# A nanobody against a Wolfebacteria protein, mutant by mutant

The target is the pyridoxamine 5'-phosphate oxidase N-terminal domain-containing protein from Candidatus Wolfebacteria.

Target sequence: MNLTEKQKELLNRRKVVALATASKDADPQVTFVEINLVEDDDLVFTDNQMTTARNNILENGKVVLMAFEQDYGYCLKLFGTAQYHTGGERFEYVKHLADNEGFSPRAAVVITIEHVIEFS

Starting nanobody, numbered sequentially rather than by an antibody scheme: QVQLVESGGGLVQPGGRLRLSCAASGFPFRLFDMQWYRQSPGTERELVAAIGALGPFIDYGDSVKGRFTISRDNAKTTVYLEMNSLKPEDTATYYCSASMEDVEYWGRGTQVTVSS

The two are predicted to dock like this:
Amino acid sequence: MNLTEKQKELLNRRKVVALATASKDADPQVTFVEINLVEDDDLVFTDNQMTTARNNILENGKVVLMAFEQDYGYCLKLFGTAQYHTGGERFEYVKHLADNEGFSPRAAVVITIEHVIEFS
Amino acid sequence: QVQLVESGGGLVQPGGRLRLSCAASGFPFRLFDMQWYRQSPGTERELVAAIGALGPFIDYGDSVKGRFTISRDNAKTTVYLEMNSLKPEDTATYYCSASMEDVEYWGRGTQVTVSS
Repeated sequence: MNLTEKQKELLNRRKVVALATASKDADPQVTFVEINLVEDDDLVFTDNQMTTARNNILENGKVVLMAFEQDYGYCLKLFGTAQYHTGGERFEYVKHLADNEGFSPRAAVVITIEHVIEFS
Repeated sequence: QVQLVESGGGLVQPGGRLRLSCAASGFPFRLFDMQWYRQSPGTERELVAAIGALGPFIDYGDSVKGRFTISRDNAKTTVYLEMNSLKPEDTATYYCSASMEDVEYWGRGTQVTVSS
């Protein structure tokens, strides 16, 4: 599912977003992630320090992201499937980001967008 | 290497002011919730103030509301605690902590003593 230009603009502006994951036993986790790349139908962020969210993604990959304007006048919920890459093009991309300088990235996490709910 | 280094503690008279700083390194600071805790000998560690990774989420312990202010500077990877109207009861070791999911990092602490 392709993101609109307005949706991509929000995600590029509001880079730190909430990420919801769950275990196969429905044990939920919410954490913050920084979006490193927004494309038409996927997003990329880096795993530097994730714990439970990483385990949930490796187990089943179902995720929801939530982003909103500071004034809450525009909000997105993005439903998708996460893939955990410890090598390849996506991983090489995040390894060389200036934002990751001084850290030891463990993976690139790629979210394929399946549907979007937006409010304004 | 993860580090949280507190500074700004010291001896101050009742009614005085102090500003604590906690300089952080070695982790993606802007993704972590930050907290100040304090502990006196013989007591349990208690939450003083917390500030979320997302900016509007701030909480204070009941005994410090209206007197203390927590803030963070993501560019400097530093969290602050402004302490006003200090009381002898505020005497404690103040600890900075950072949390994300199950990860929890702690500083070594800085001593605040409020005494005549």

Every structure and every change in binding described here is a computed prediction, not a measurement.

## CDR1 and the CDR3 glutamate

The first mutant, G26W+D33S, is predicted to bind far more weakly than its parent, meaning the best design so far, here the starting nanobody. Both positions are in CDR1, where G26 grazes target Q49 and F103, and D33 grazes target F32. The mutant cannot be placed reliably on the target, and such light contacts do not explain so large a loss. Replacing a flexible glycine may distort the loop, but either mutation could be responsible, and neither is kept.

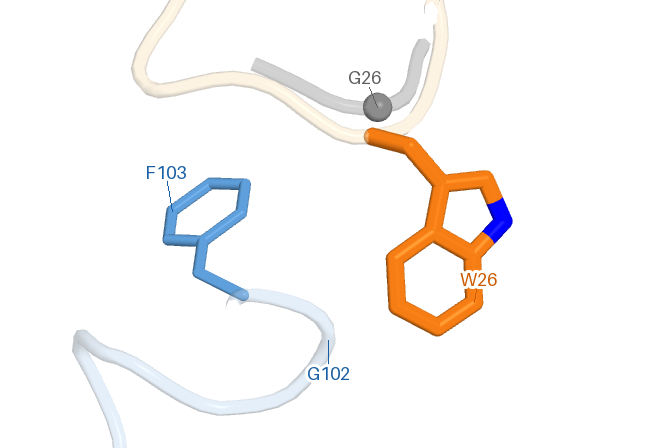
G26W, laid onto the parent's pose, with the old residue in gray, the new side chain in orange and target G102 and F103 in blue. Dashes in these pictures mark polar contacts in a single prediction; the text counts only contacts that most of the models share.

For E101S, in CDR3, the predicted effect is strongly negative. The parent's glutamate lies against target Q29, T31, M50, T51 and A53, and hydrogen bonds to the backbone of T51, T52 and A53, where a loop runs into a helix. Such places often expose backbone NH groups, which suit a carboxylate. Serine is short and neutral, so it probably cannot stand in, and the model finds no convincing pose.

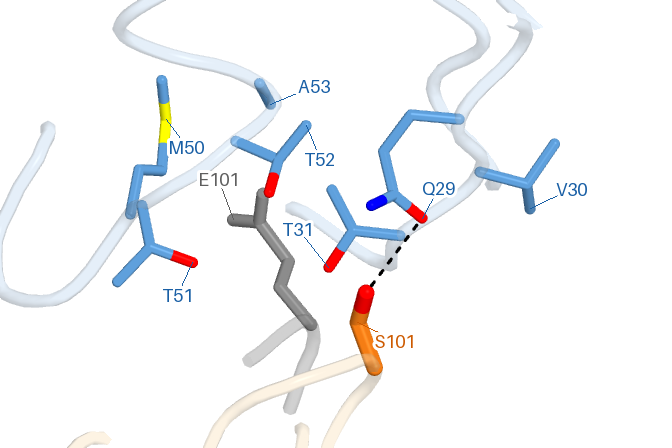
E101S beside target Q29, T31 and M50 to A53.

E101D also makes the nanobody far less likely to bind, by the model, and leaves its placement uncertain. Aspartate keeps the negative charge and is only one methylene shorter, so charge alone appears insufficient. The carboxylate presumably needs glutamate's full length to reach the target backbone at T51 to A53. The parent keeps E101.

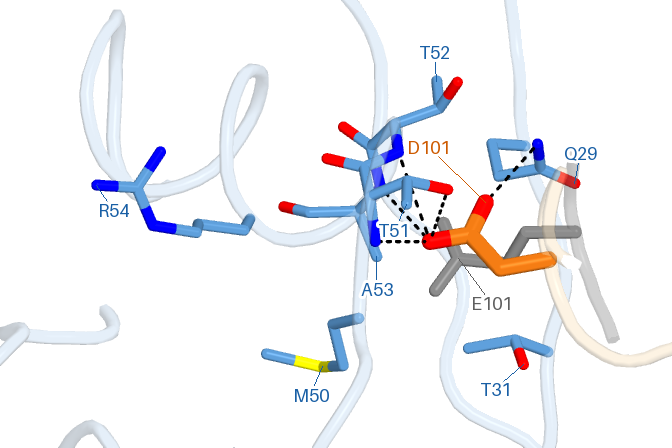
E101D with target Q29, T31 and M50 to R54.

## Around target V16, F32 and T51

The double mutant L54N+D102K is predicted to bind much more weakly and is dropped. In the parent, L54 of CDR2 rests on target F32, while D102 of CDR3 hydrogen bonds to target T52 and, through its own backbone, to T51. Asparagine is a poor partner for an aromatic surface compared with leucine, and lysine reverses the charge next to binder E101. Either could hurt, and there is no dependable structure to help decide.

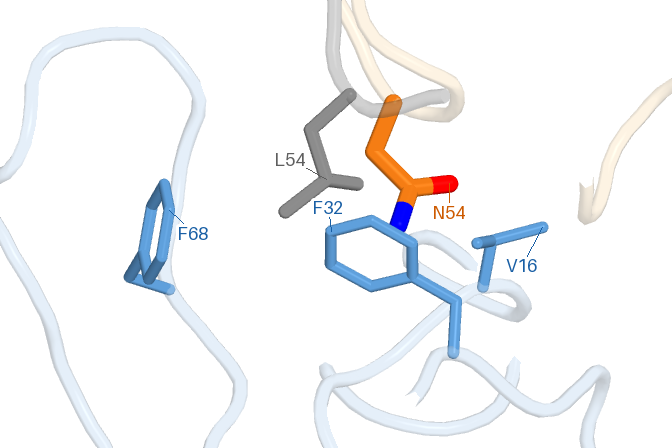
L54N overlaid on the parent's pose, near target V16, F32 and F68.

L31Y, in CDR1, has a large negative predicted effect. The parent's leucine nestles against V16, F32 and V33 on the target's strands, whereas the tyrosine mutant has no well-defined pose. Because this is a single mutation, the loss belongs to position 31. A plausible reading is that the site fits a branched aliphatic side chain but not a longer, rigid ring with a polar tip.

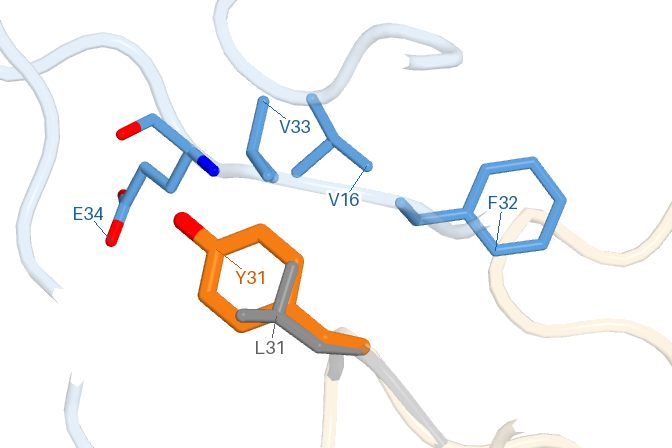
L31Y laid onto the parent's pose, among target V16, F32, V33 and E34.

With L31Y+F32M, binding is again predicted to be far weaker. The added mutation replaces the binder's own F32, which leans on target Q49, with a more flexible methionine. A pliable neighbour can sometimes make room for a bulky residue, but there is no sign of rescue here and still no trustworthy pose. The parent stands.

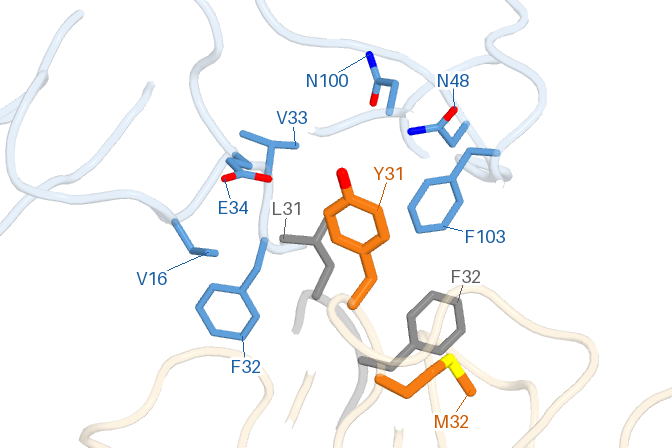
L31Y+F32M with target V16, F32 to E34, N48, N100 and F103.

F32I+P56T is less likely to bind, by the model, though the drop is smaller than those before it. Binder F32 gives up the ring that lies on target Q49, and P56 in CDR2, which only brushes target Y72, becomes a small polar residue. The new contacts are too uncertain to read, so the loss cannot be assigned to either mutation, and both are discarded.

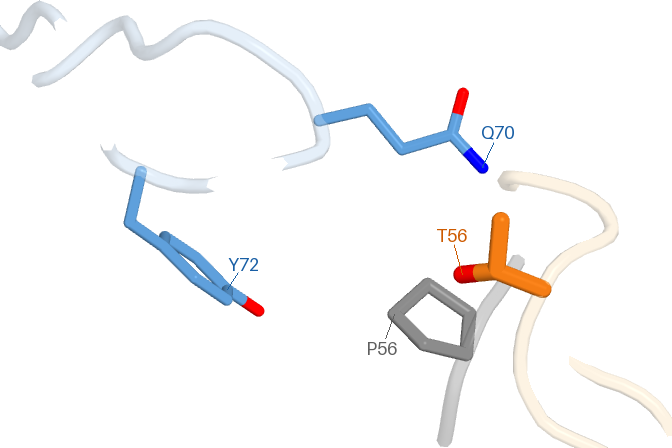
P56T near target Q70 and Y72.

Back in CDR3, E101R is predicted to bind far more weakly. Arginine brings a longer, positive side chain to where glutamate hydrogen bonds to the target backbone at T51 to A53, and no reliable complex results. Its guanidinium group donates hydrogen bonds, while this site seems to call for an acceptor. Together with serine and aspartate, it suggests that both the charge and the reach of E101 matter.

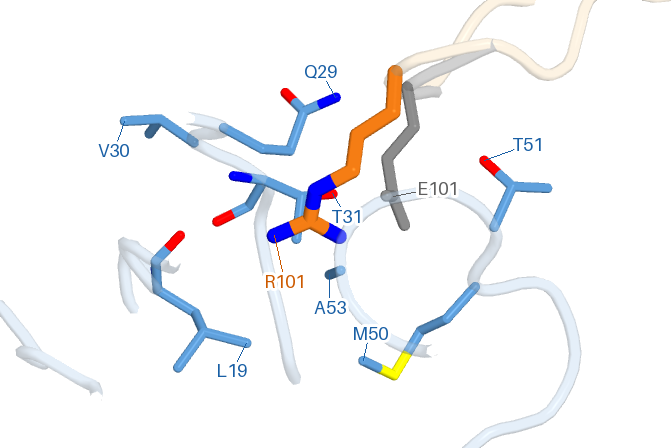
E101R overlaid on the parent's pose, with target Q29, T31, M50, T51 and A53.

## CDR2 and CDR3 along the target's strands and loops

The mutant P56W+M100R is predicted to bind more tightly, and it becomes the parent. Where proline hardly reaches target Y72, W56 spreads its broad ring over target F68, E69 and Q70. In CDR3, methionine's packing against target Q49 and M50 gives way to hydrogen bonds from R100 to target T31, Q49 and the backbone of F32. Added buried surface and well-placed hydrogen bond donors are both plausible gains, but the mutations arrive together and neither can take the credit alone.

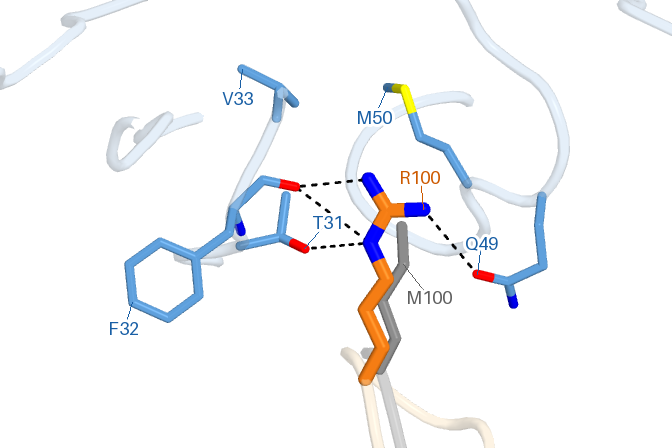
M100R with target T31, F32, V33, Q49 and M50.

On this parent, the predicted effect of F27L+D102P is strongly negative. F27 in CDR1 only skims target F103, and D102 now makes just glancing contact with target T51 and T52, so lost contacts explain little. The mutant has no settled pose. Proline removes a backbone NH and restricts the loop right beside binder E101, while F27 may help support CDR1, so altered loop shape is a reasonable guess. Neither mutation is kept.

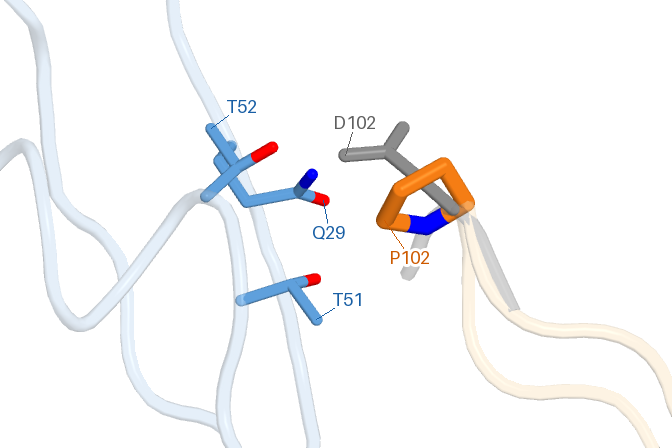
D102P laid onto the parent's pose, beside target Q29, T51 and T52.

## Around target E34 and Q49

R30K, in CDR1, makes the nanobody more likely to bind, by the model, and is carried forward. The parent's arginine lies against target E34 and forms a salt bridge with it. Lysine preserves both interactions and also touches target V16. Its slimmer tip may let the hydrocarbon part of the side chain settle onto the valine while the charges stay paired. Here the gain can be traced to one conservative mutation.

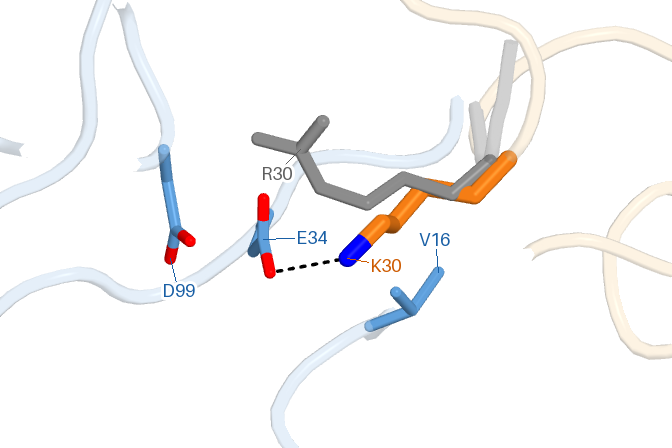
R30K with target V16, E34 and D99.

R100K+V103I, both in CDR3, is predicted to bind more weakly and is set aside. K100 retains the hydrogen bonds to target T31 and the F32 backbone but loses the one to Q49. I103 adds target Q49 to valine's contact with T51, and the backbone of binder D102 gains a hydrogen bond to T51. Arginine's broad, flat donor group may suit this polar site better than lysine does, but the contacts change in both directions and isoleucine could also be at fault.

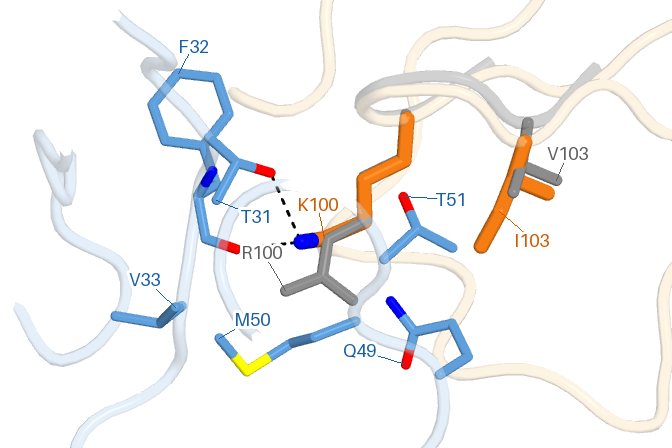
R100K+V103I with target T31 to V33 and Q49 to T51.

For P28W+Y105T, the predicted effect is negative, so the parent is unchanged. P28 in CDR1 sits against target Q49 and F103. Tryptophan covers target T46, N48, N100 and F103, and the binder backbone at both 26 and 28 now hydrogen bonds to Q49. Meanwhile, Q49 loses its packing with binder F32, its hydrogen bond with R100 and the light touch of Y105 in CDR3, whose replacement makes no lasting contact. This mixed exchange does not identify a cause, but it shows that a wider footprint at one position need not improve the whole design.

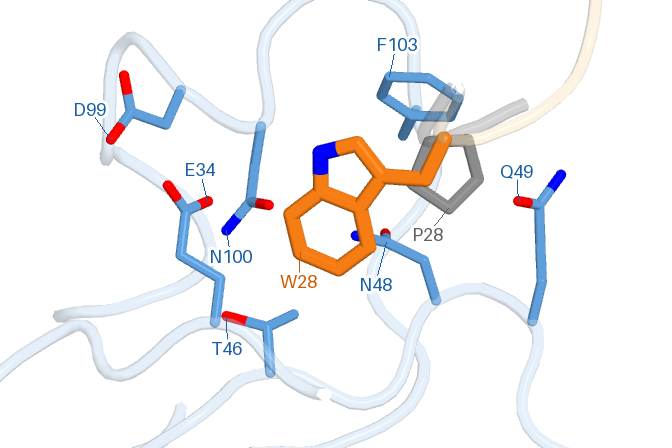
P28W among target T46, N48, Q49, D99, N100 and F103.

## Binder position 31 and the target's strands

L31F+F32W is far less likely to bind, by the model. In the current parent, L31 fits against target V16, F32, V33 and E34, and binder F32 rests on target Q49. With both side chains enlarged, no credible pose emerges. Phenylalanine lacks tyrosine's hydroxyl, which hints that ring shape is itself a problem at 31, although the accompanying tryptophan prevents a clean comparison.

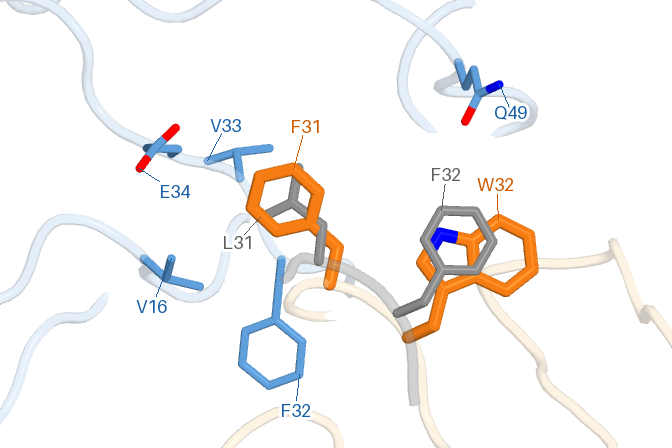
L31F+F32W with target V16, F32 to E34 and Q49.

Much weaker binding is also predicted for L31W+D102G. The largest aromatic side chain replaces the leucine on the target's strands, while glycine removes the aspartate that hydrogen bonds to target T52. The complex cannot be modelled with confidence. Crowding at 31 would agree with L31Y, and a looser CDR3 could add to the cost.

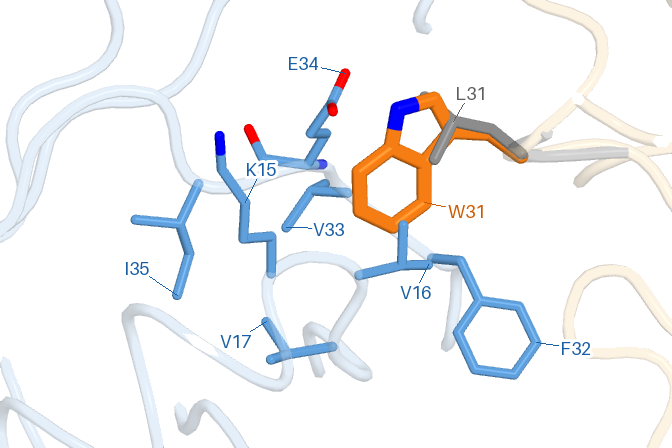
L31W overlaid on the parent's pose, with target K15 to V17 and F32 to I35.

The predicted effect of L31R+L54I is large and negative. Both parent leucines contact target V16 and F32, so CDR1 and CDR2 share one hydrophobic patch. Although target E34 is nearby, arginine at 31 would probably have to bury its charge against that patch, and isoleucine at 54 moves the side chain's branch closer to the backbone. Without a reliable pose, these remain inferences.

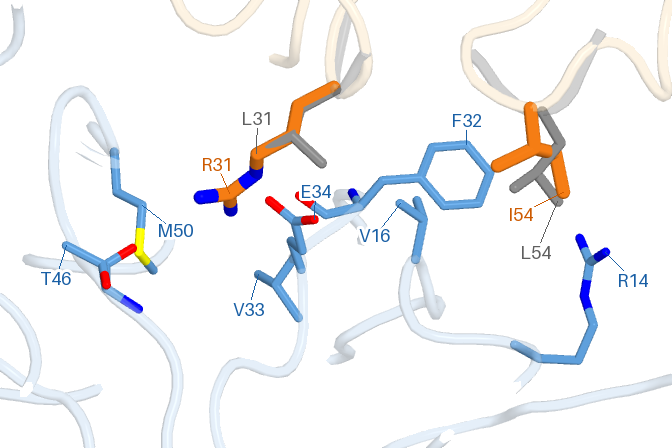
L31R+L54I laid onto the parent's pose, near target R14, V16 and F32 to E34.

L31F+R100S is predicted to bind far more weakly too. A ring again replaces the leucine, and serine is probably too short to reproduce the hydrogen bonds from R100 to target T31, Q49 and the F32 backbone. The mutant's position on the target is unresolved. Since every mutant altered at 31 fares badly, this result says little about serine itself. The parent still carries only R30K+P56W+M100R.

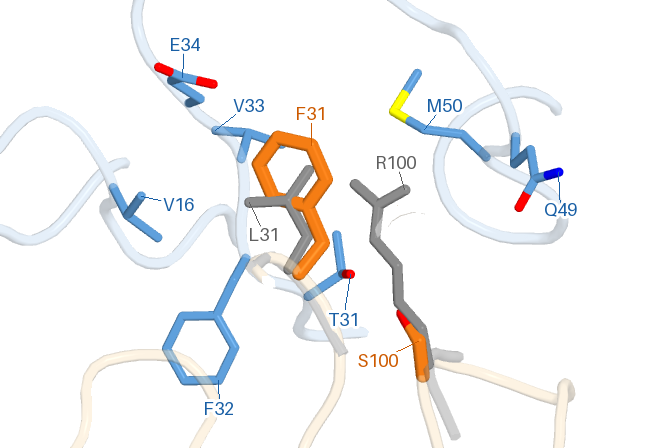
L31F+R100S with target V16, T31 to E34, Q49 and M50.

## Around target D99, N100 and F32

P28K+A53P is predicted to bind more tightly, and both mutations are kept. K28 in CDR1 lies along target N48 and F103 and hydrogen bonds to N100 and the backbone of D99, a setting that suits a long hydrocarbon stem with a donor at its tip. The binder backbone at 26 and 28 also hydrogen bonds to target Q49. In CDR2, P53 rests on target F32 as alanine does and may stiffen the loop, so the credit cannot go to lysine alone.

Target Q49 loses its contact with binder F32 and its hydrogen bond with R100. The same rearrangement around Q49 appears in P28W+Y105T, which has the opposite outcome, so it is unlikely to decide either result by itself.

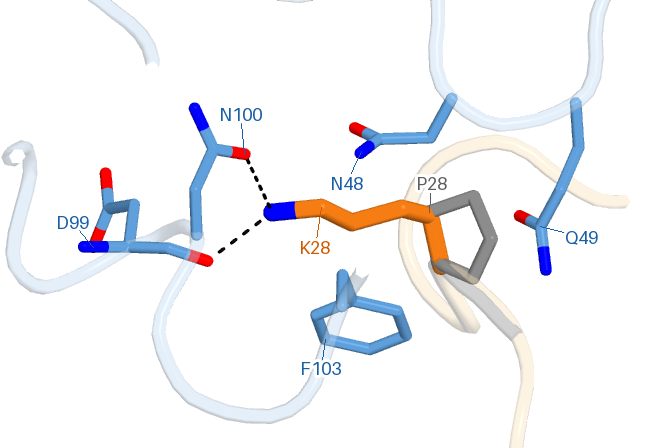
P28K with target N48, Q49, D99, N100 and F103.

## The interface as a whole

The best design is P28K+R30K+A53P+P56W+M100R. It is predicted to bind far more tightly than the starting nanobody, with moderate confidence in the modelled interface.

Final sequence: QVQLVESGGGLVQPGGRLRLSCAASGFKFKLFDMQWYRQSPGTERELVAAIGPLGWFIDYGDSVKGRFTISRDNAKTTVYLEMNSLKPEDTATYYCSASREDVEYWGRGTQVTVSS

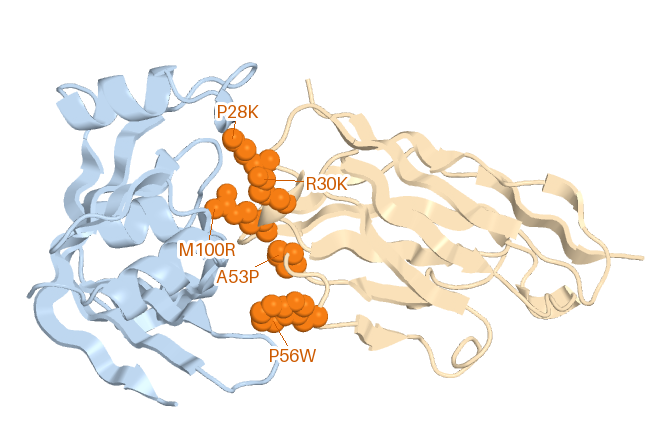
The final complex, with the target in pale blue, the binder in pale orange and the side chains that differ from the start as orange spheres.

The predictions most clearly favor keeping binder L31 and E101, where single mutations are very costly. Position 31 appears to need a compact aliphatic side chain against target V16 and F32 to E34. Position 101 appears to need a carboxylate with glutamate's reach, facing the target backbone at T51 to A53. Beside them, nonpolar P53 and L54 cover target F32, and D102 hydrogen bonds to target T51 and T52, although these positions are only tested in double mutants.

Around this core, the predictions favor lysine at binder position 30, pairing with target E34 and touching V16. On the evidence of paired mutations, they also favor a broad aromatic at 56 against target F68 to Q70, arginine at 100 for target T31 and the F32 backbone, and lysine at 28 for target D99 and N100.

By the model, the changes to avoid are an aromatic ring or arginine at binder position 31, and any shortening or charge reversal at 101. Replacing binder G26, F27, F32, L54 or D102 also calls for caution, since every mutant that does so is predicted to bind more weakly, though always with a second mutation that may share the blame.